Substitutions in a nanobody designed against a bacterial HPt domain-containing protein

Target, a bacterial HPt domain-containing protein: MSTEKIRVAIDPDLQDLIPGFLENRGKDLGKMREALLAEDLEILRSIGHSLKGVGGGYGFHRISEIGAAIETSAKAGDLDSITPQLDNLADYLERLEVVYE

Starting nanobody (the binder, numbered sequentially rather than by an antibody scheme): QVQLVESGGGLVQPGGSLRLSCAASGRAFDSPEMNWVRQPPGKGLEWVSGILRIGGITTYADSVEGRFTIIRDNDKKMVYLQMTSLKTEDTAVYYCARTGFNYHGLLYEGQGTQVTVSS

The predicted pose of the binder on its target:
């Protein structure tokens, strides 16, 4: 199993906000797990849209990419394409190593 | 092959407590996220809780937040669900699940453990 870290450089001025930001991404993952099991495309679309918008503002561009993919797949009614994106988000959050510079 | 074994269910009164256990073996515990799902009588599966390996990030369905605690012991390859303030609505078969490639993104492979909350 790969445990190689994904280093993301974040503005030190944001340091106090980062733990809460990442905790909220975990909550988003949980809500999307719930929505996927319930086949709730609108919740998936809404959370995908939110991830798309917030990831870049903090410097977590991979989160924005994953959010955009989820939003697009949800709009298309494609639950199968959403499944690996939730796994991608979980893997990213697990491997993430935040550094402040 | 699949080796997730749930235990710890039982019959309790409302307001009671139980601790569910999930023993994992093989590659089941390599998943970056482990979850609990449940199936109430006559209903479909519901997601209950998840836990990531990094930093102990935990997530909960709104209906259980504040009452249930998910715990992960990577050394023992165990996942637990500590349940308190149980309600009749919590009656279900509970399954331990890992992330997977099925269309729901979760693999539950054990027989589950029955939790019955009844006065």
């Amino acid at each position: 199993m790969s445990t190689e870290k994904i280093r993301v450089a974040i503005d030190p001025d944001l340091q106090d906000l980062i733990p809460g930001f990442l905790e909220n991404r975990g909550k988003d993952l949980g809500k999307m797990r719930e929505a996927l099991l319930a086949e709730d495309l609108e919740i998936l679309r809404s959370i995908g849209h939110s991830l798309k918008g917030v990831g870049g503002g903090y410097g977590f561009h991979r989160i924005s990419e994953i959010g955009a993919a989820i939003e697009t797949s949800a709009k298309a009614g494609d639950l199968d394409s959403i499944t690996p994106q939730l796994d991608n988000l979980a893997d990213y959050l697990e491997r993430l190593e935040v550094v402040y510079e | 092959q699949v080796q997730l074994v749930e235990s710890g269910g039982g019959l309790v009164q409302p307001g009671g407590s139980l601790r569910l256990s999930c023993a994992a073996s093989g590659r089941a515990f390599d998943s970056p996220e482990m979850n609990w799902v449940r199936q109430p009588p006559g209903k479909g599966l519901e997601w209950v809780s998840g836990i990531l390996r990094i930093g102990g990030i935990t997530t909960y369905a709104d209906s259980v937040e504040g009452r249930f605690t998910i715990i992960r012991d990577n050394d023992k390859k165990m996942v637990y669900l500590q349940m308190t303030s149980l309600k009749t609505e919590d009656t279900a078969v509970y399954y331990c699940a890992r992330t997977g490639f099925n269309y729901h993104g979760l693999l539950y492979e054990g027989q589950g453990t029955q939790v019955t909350v009844s006065s």

All structures and effects on binding were computed predictions, and none was measured.

The first mutant carried I54V, and its predicted affinity fell far below that of the starting design. Binder Ile54 had rested against Glu94 in a target helix, whereas the valine mutant could not be placed reliably on the target. Valine is one carbon smaller, so the position may have needed more reach.

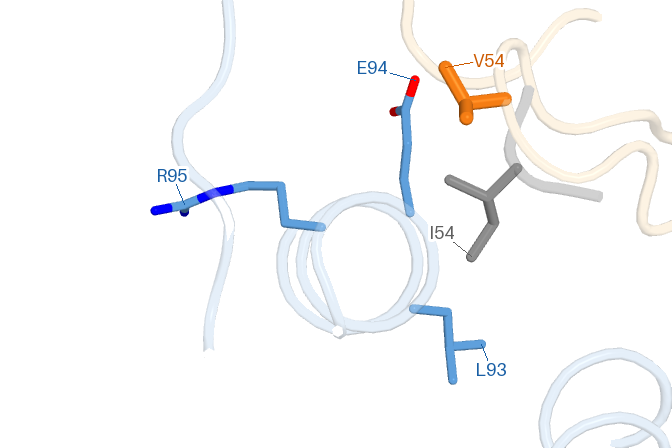
I54V near target Leu93, Glu94 and Arg95, with the old side chain in gray, the new one in orange and target residues in blue. Only one of the repeated predictions is pictured each time, with dashes for its possible hydrogen bonds; a bond that most other predictions lack is treated as absent in the text.

It appeared that T99R/F101W left predicted affinity about where it was, and the pair was not kept. Binder Thr99 had only grazed target Arg33 and Asp87. Arg99 formed salt bridges with target Asp87 and Asp91 but lay near target Arg33, while binder Glu33 came close to target Asp87. These like-charge pairs may have offset the new attractions. Neither aromatic residue at binder position 101 made a steady contact.

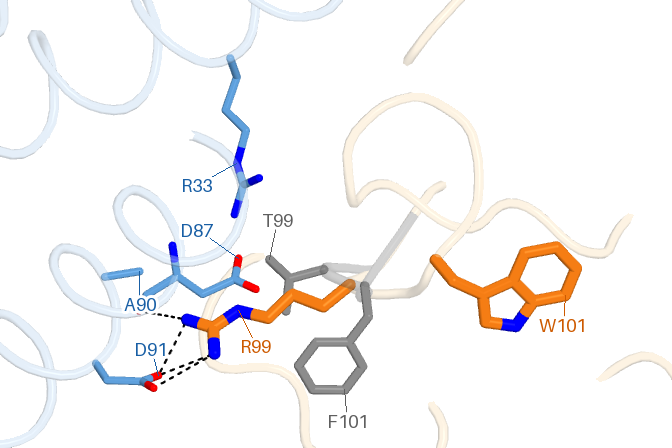
T99R/F101W with target Arg33, Asp87, Ala90 and Asp91.

The expected effect of R53H on affinity was strongly detrimental. Binder Arg53 had lain against target Met1, and no dependable complex emerged with histidine. The shorter, mostly neutral ring perhaps lacked the length or charge suited to a site near target Glu94.

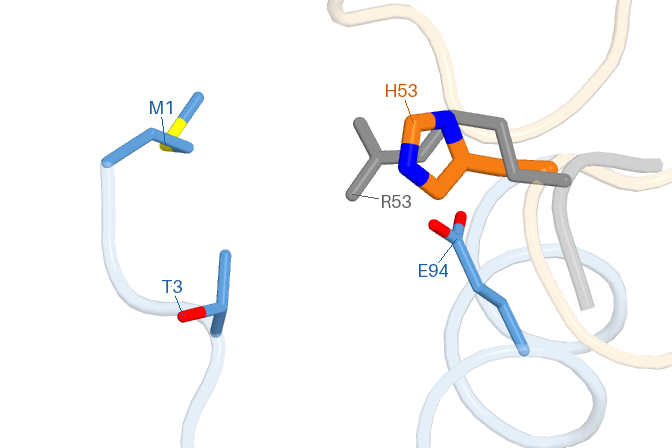
R53H with target Met1, Thr3 and Glu94.

Next came D30L/L52V, for which modelled affinity worsened greatly. Binder Asp30 had made no lasting contact, while Leu52 had packed against target Ala90. The mutant had no well-defined binding mode. Shortening the leucine may have removed useful hydrophobic contact, although the substitutions were not tested separately.

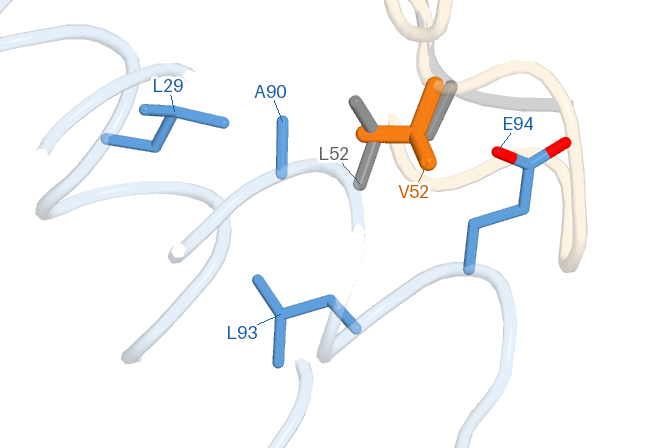
L52V laid onto the earlier design's pose, with target Leu29, Ala90, Leu93 and Glu94.

F101R/L106K seemed to leave predicted affinity much lower. Neither binder Phe101 nor Leu106 had touched the target consistently, yet with both replaced by positive residues the nanobody's placement became uncertain. The contacts did not explain this result.

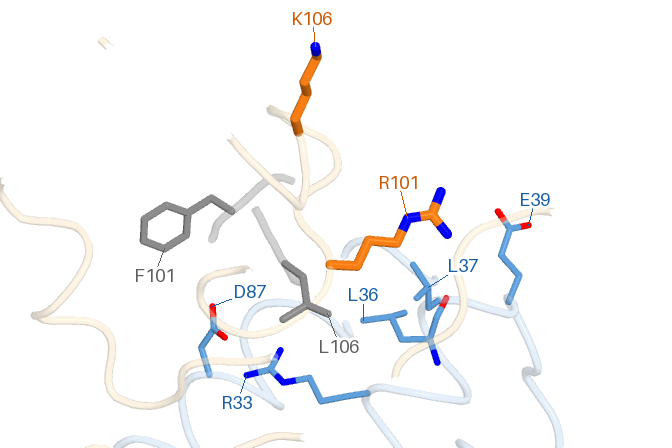
F101R/L106K laid onto the earlier design's pose, with target Arg33, Leu37, Glu39 and Asp87.

The computed effect of L52K/T99N on affinity was highly unfavorable. Binder Leu52 had met target Ala90, and Thr99 had brushed target Arg33 and Asp87, but the mutant gave no trustworthy arrangement. A charge at the largely nonpolar site around binder position 52 was one plausible cause, though Asn99 could also have contributed.

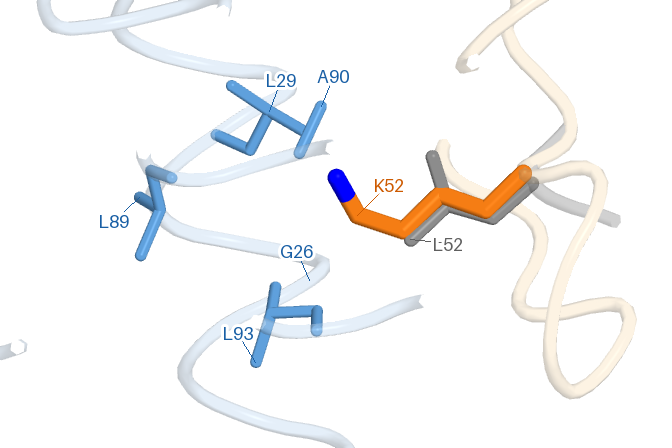
L52K laid onto the earlier design's pose, with target Gly26, Leu29, Ala90 and Leu93.

The following mutant carried H104Y/G105D, and predicted affinity dropped sharply. Binder His104 had leaned on target Leu36 and Leu37, with Gly105 lightly touching target Arg33, Leu36 and Thr83. No convincing complex remained. Both substitutions added bulk, and aspartate also added charge and restricted the backbone, any of which might have disturbed this binder loop.

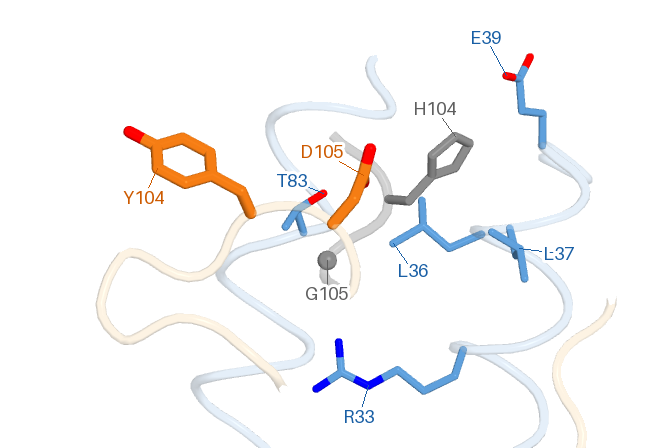
H104Y/G105D laid onto the earlier design's pose, with target Arg33, Leu36, Leu37 and Thr83.

It appeared that R53Y/T59Q left modelled affinity far lower. Binder Arg53 had contacted target Met1, and Thr59 had sat over target Gly26 and Gly30. Glycines a helical turn apart offer a flat surface that may suit a compact side chain. However, the mutant could not be positioned with confidence, and either substitution could have been responsible.

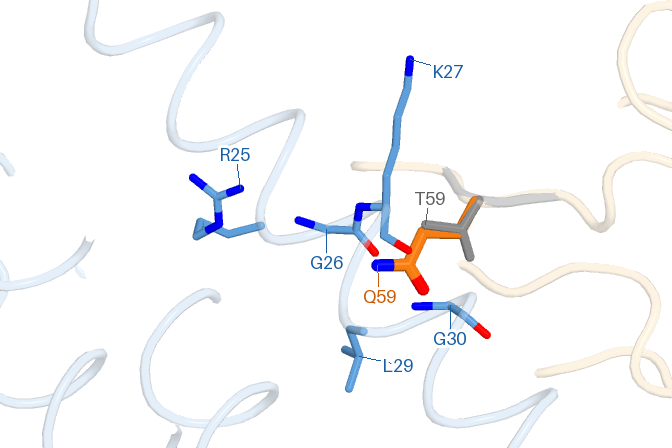
T59Q laid onto the earlier design's pose, with target Gly26, Lys27 and Gly30.

The expected effect of P32N/I54K on affinity was beneficial, and this mutant replaced the start as the best design so far. Binder Lys54 kept the packing against target Glu94 and added a hydrogen bond to it through its own backbone. Like the proline before it, binder Asn32 only skimmed target Glu94, although it also reached target Asp91. The new bond may have outweighed the proximity of Lys54 to positively charged target Lys5 and the lost contact between binder Leu45 and target Leu37.

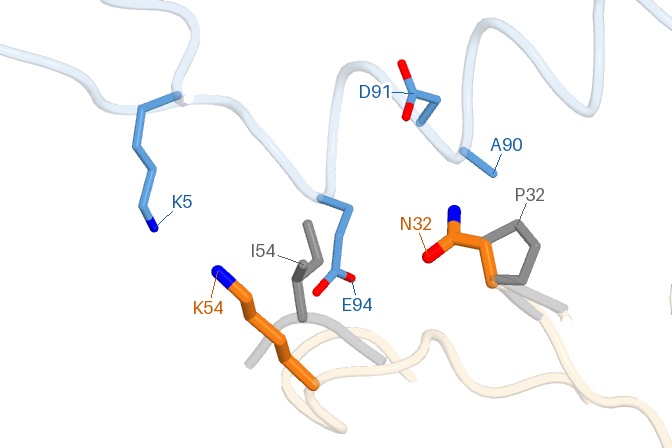
P32N/I54K, with the old binder laid onto the new pose, near target Lys5, Asp91 and Glu94.

L52V/L106I was made on this new background, and predicted affinity worsened greatly. In the best design so far, binder Leu52 lightly touched target Leu29, Ala90 and Glu94, while Leu106 packed against target Leu37. The mutant found no reliable placement. Both replacements were hydrophobic but branched nearer the backbone, suggesting that shape mattered at one or both sites.

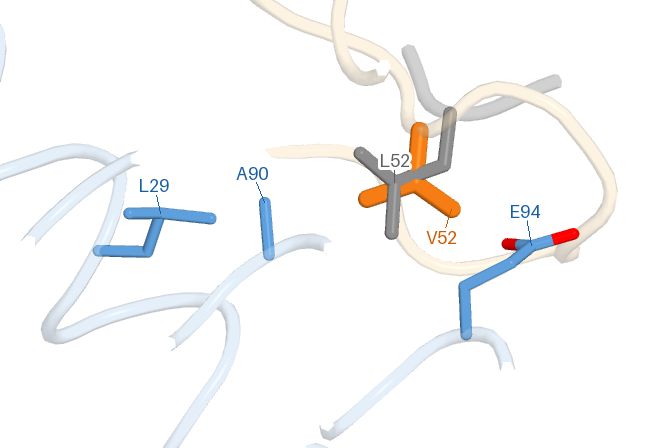
L52V with target Leu29, Ala90 and Glu94.

H104Y alone seemed to leave computed affinity lower. Binder His104 had packed against target Leu36, Leu37 and Glu39 and hydrogen-bonded to that glutamate. Tyrosine made only glancing contact with target Leu36, Asp80 and Thr83, so the larger ring probably could not reproduce the histidine's fit and offered little in exchange.

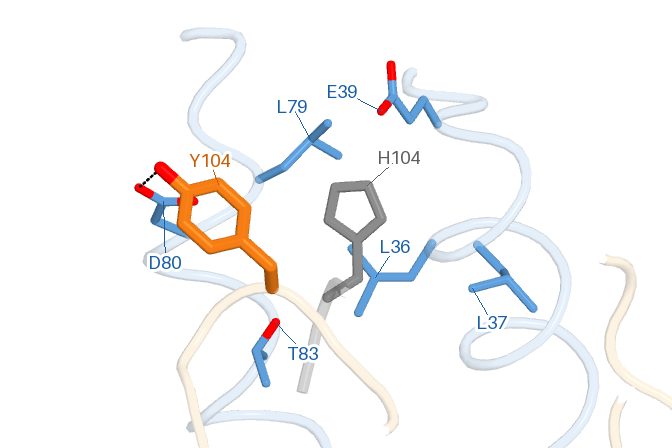
H104Y with target Leu36, Leu37, Glu39, Asp80 and Thr83.

The predicted effect of N32P/L52F on affinity was severely detrimental. Light contacts at both binder positions became firmer, with Pro32 against target Glu94 and Phe52 against target Gly26, Leu29 and Leu93. Binder Glu33 also gained contact with target Leu29, but binder His104 lost its hydrogen bond to target Glu39. The added packing may have come at the cost of fit elsewhere, though the contacts did not fully explain so large a loss.

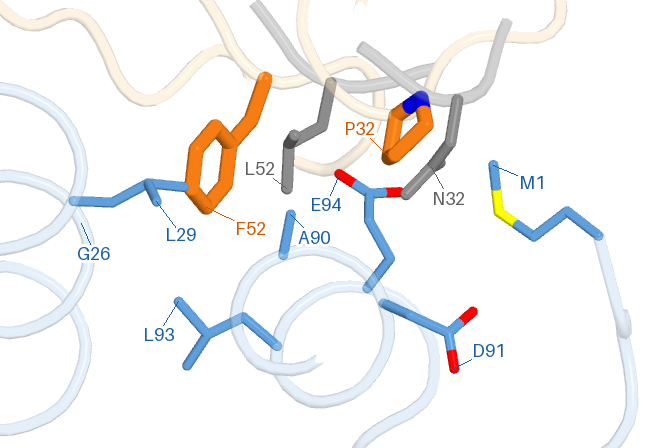
N32P/L52F with target Gly26, Leu29, Leu93 and Glu94.

T99A/L106T followed, and modelled affinity fell steeply. Binder Ala99 retained the threonine's faint contacts with target Arg33 and Asp87, whereas Thr106 gave up the leucine's packing against target Leu37. Binder His104 lost its contact with target Leu36 and its bond to target Glu39. A new backbone hydrogen bond from binder Gly100 to target Asp87, and packing of binder Phe101 against target Arg33 and Leu37, apparently did not compensate.

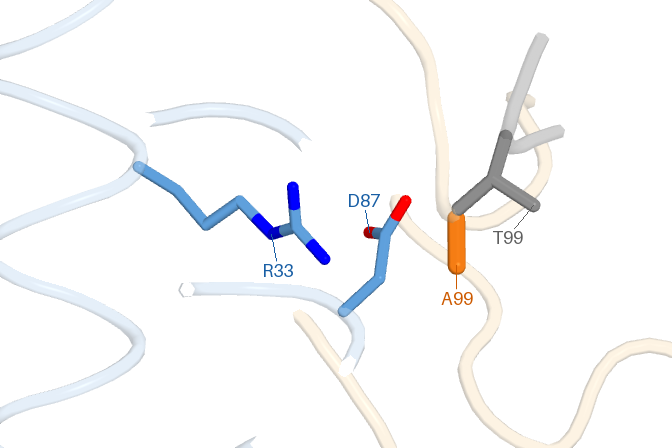
T99A with target Arg33 and Asp87.

It appeared that G105L/L106I left predicted affinity lower. Binder position 105 exchanged a slight touch on target Thr83 for packing against target Arg33, position 106 lost target Leu37, and the nanobody shifted. Binder Arg53 gained a salt bridge to target Glu94, while binder Thr99 and the Asn102 backbone hydrogen-bonded to target Arg33 and Thr83, respectively. The losses presumably weighed more: the salt bridge from binder Glu33 to target Arg33, and the packing of binder Thr59 and His104 against target Gly26 and Leu36.

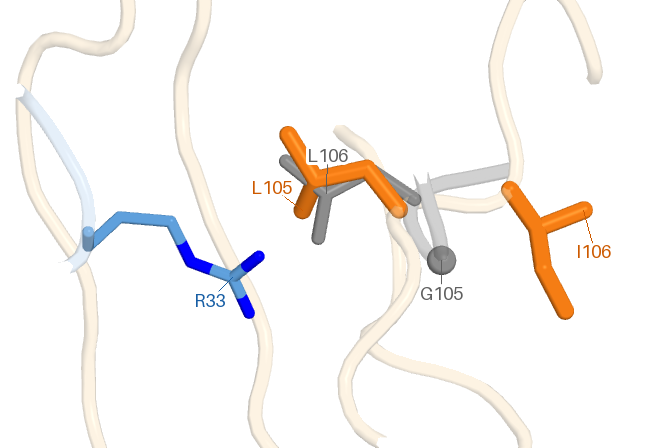
G105L/L106I, with the old binder laid onto the new pose, near target Arg33.

The expected effect of T59Y/L106W on affinity was strongly unfavorable. Binder Thr59 had covered target Gly26 and Gly30, and Leu106 had met target Leu37, but the mutant's orientation was unresolved. Large aromatic rings may have crowded the target helix at either site.

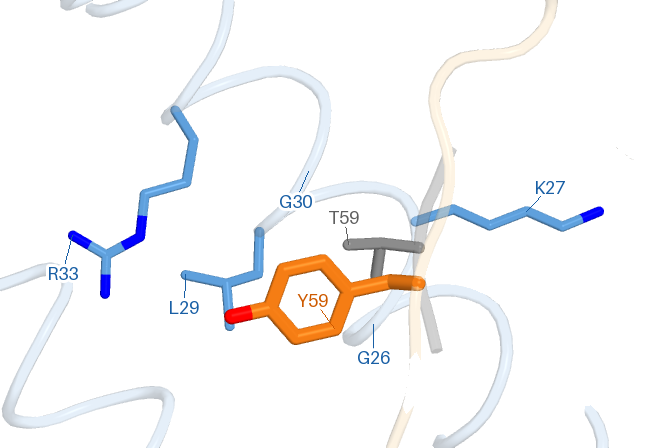
T59Y with target Gly26, Lys27, Gly30 and Arg33.

The next mutant carried H104E, and predicted affinity improved, making it the best design so far. Binder position 104 gave up target Leu36, Leu37 and Glu39 and instead hydrogen-bonded through its backbone to target Asp87. Binder Glu33 and Val37 gained packing against target Leu29 and Leu37, respectively, and binder Thr59 traded target Gly26 for Lys27. Because the new bond did not use the carboxylate, the benefit probably came from a resettling of the loop and the wider interface.

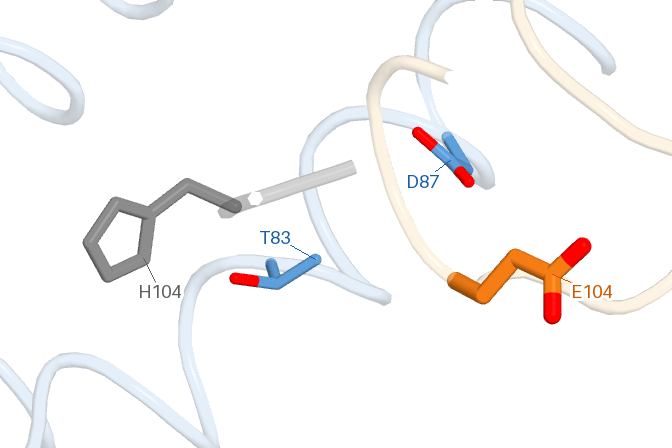
H104E, with the old binder laid onto the new pose, near target Thr83 and Asp87.

Added to that design, N32P/K54R seemed to leave predicted affinity higher still, and the pair was kept. Binder Asn32 had by then formed a hydrogen bond to target Asp91. Proline lost it but kept the packing against target Ala90 and Glu94 and added target Met1. Binder Lys54 had bonded to the backbone of target Leu96, whereas Arg54 bonded to the backbones of both target Glu94 and Leu96, still near target Lys5. Binder Thr99 also gained a hydrogen bond to target Arg33 and contact with target Asp87, and binder Tyr103 met target Met1. Arginine's multiple donors may have suited the exposed carbonyls, but its contribution was not isolated.

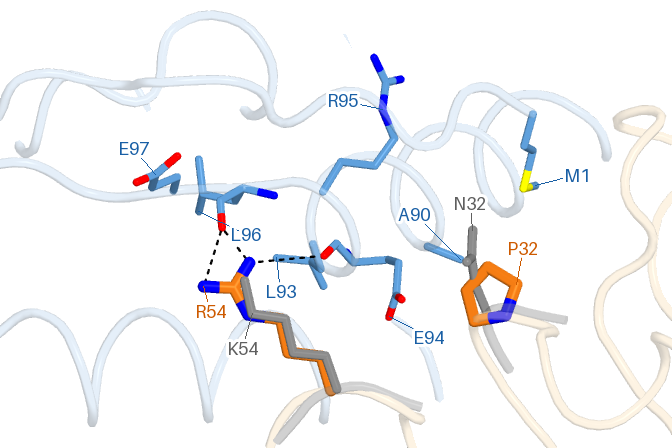
N32P/K54R with target Met1, Ala90, Glu94 and Leu96.

This mutant was the best overall, with a confidently modelled interface and predicted binding far better than that of the start. With binder Pro32 restored, its net substitutions were I54R/H104E.

Final nanobody: QVQLVESGGGLVQPGGSLRLSCAASGRAFDSPEMNWVRQPPGKGLEWVSGILRRGGITTYADSVEGRFTIIRDNDKKMVYLQMTSLKTEDTAVYYCARTGFNYEGLLYEGQGTQVTVSS

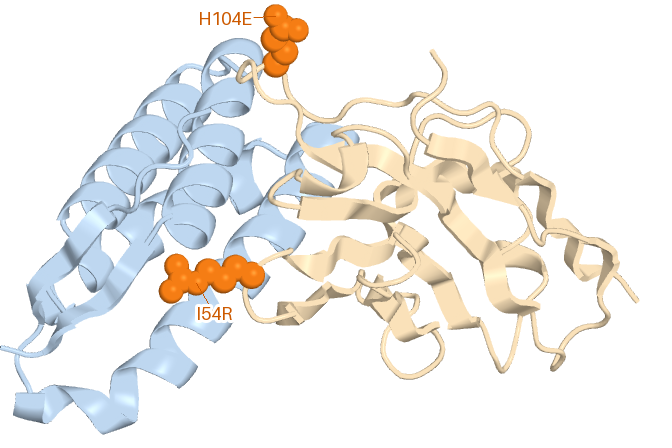
The whole final complex, with the target in pale blue, the binder in pale orange and the side chains that differ from the start as orange spheres.

Overall, the predictions favored long, positive hydrogen-bond donors at binder positions 53 and 54, where Arg53 formed a salt bridge with target Glu94 and Arg54 engaged the backbone of target Glu94 and Leu96. Target Arg33 was held by an acid, binder Glu33, and a hydroxyl, binder Thr99, with binder Trp47 and Leu106 packed against it. Along the same helix, hydrophobic binder Val37 and Leu45 covered target Leu37, while binder Ile57 and Thr59 lay over target Gly26 and Gly30. Glutamate was preferred at binder position 104, where its backbone and that of Gly105 bonded to target Asp87 and the neighboring Tyr103 bonded to target Asp91.

The predictions disfavored valine at binder position 54, histidine at 53 and tyrosine at 104, each tested alone. They also favored retaining leucine at 52 and 106, compact threonine at 59 and glycine at 105, since every mutant altering these fared worse, although always with a second substitution present. Extra packing or salt bridges brought no predicted gain when accompanied by new like-charge pairs or the loss of established polar contacts, unless the interface made up for them elsewhere, as it seemed to through backbone hydrogen bonds around target Asp87 and Glu94.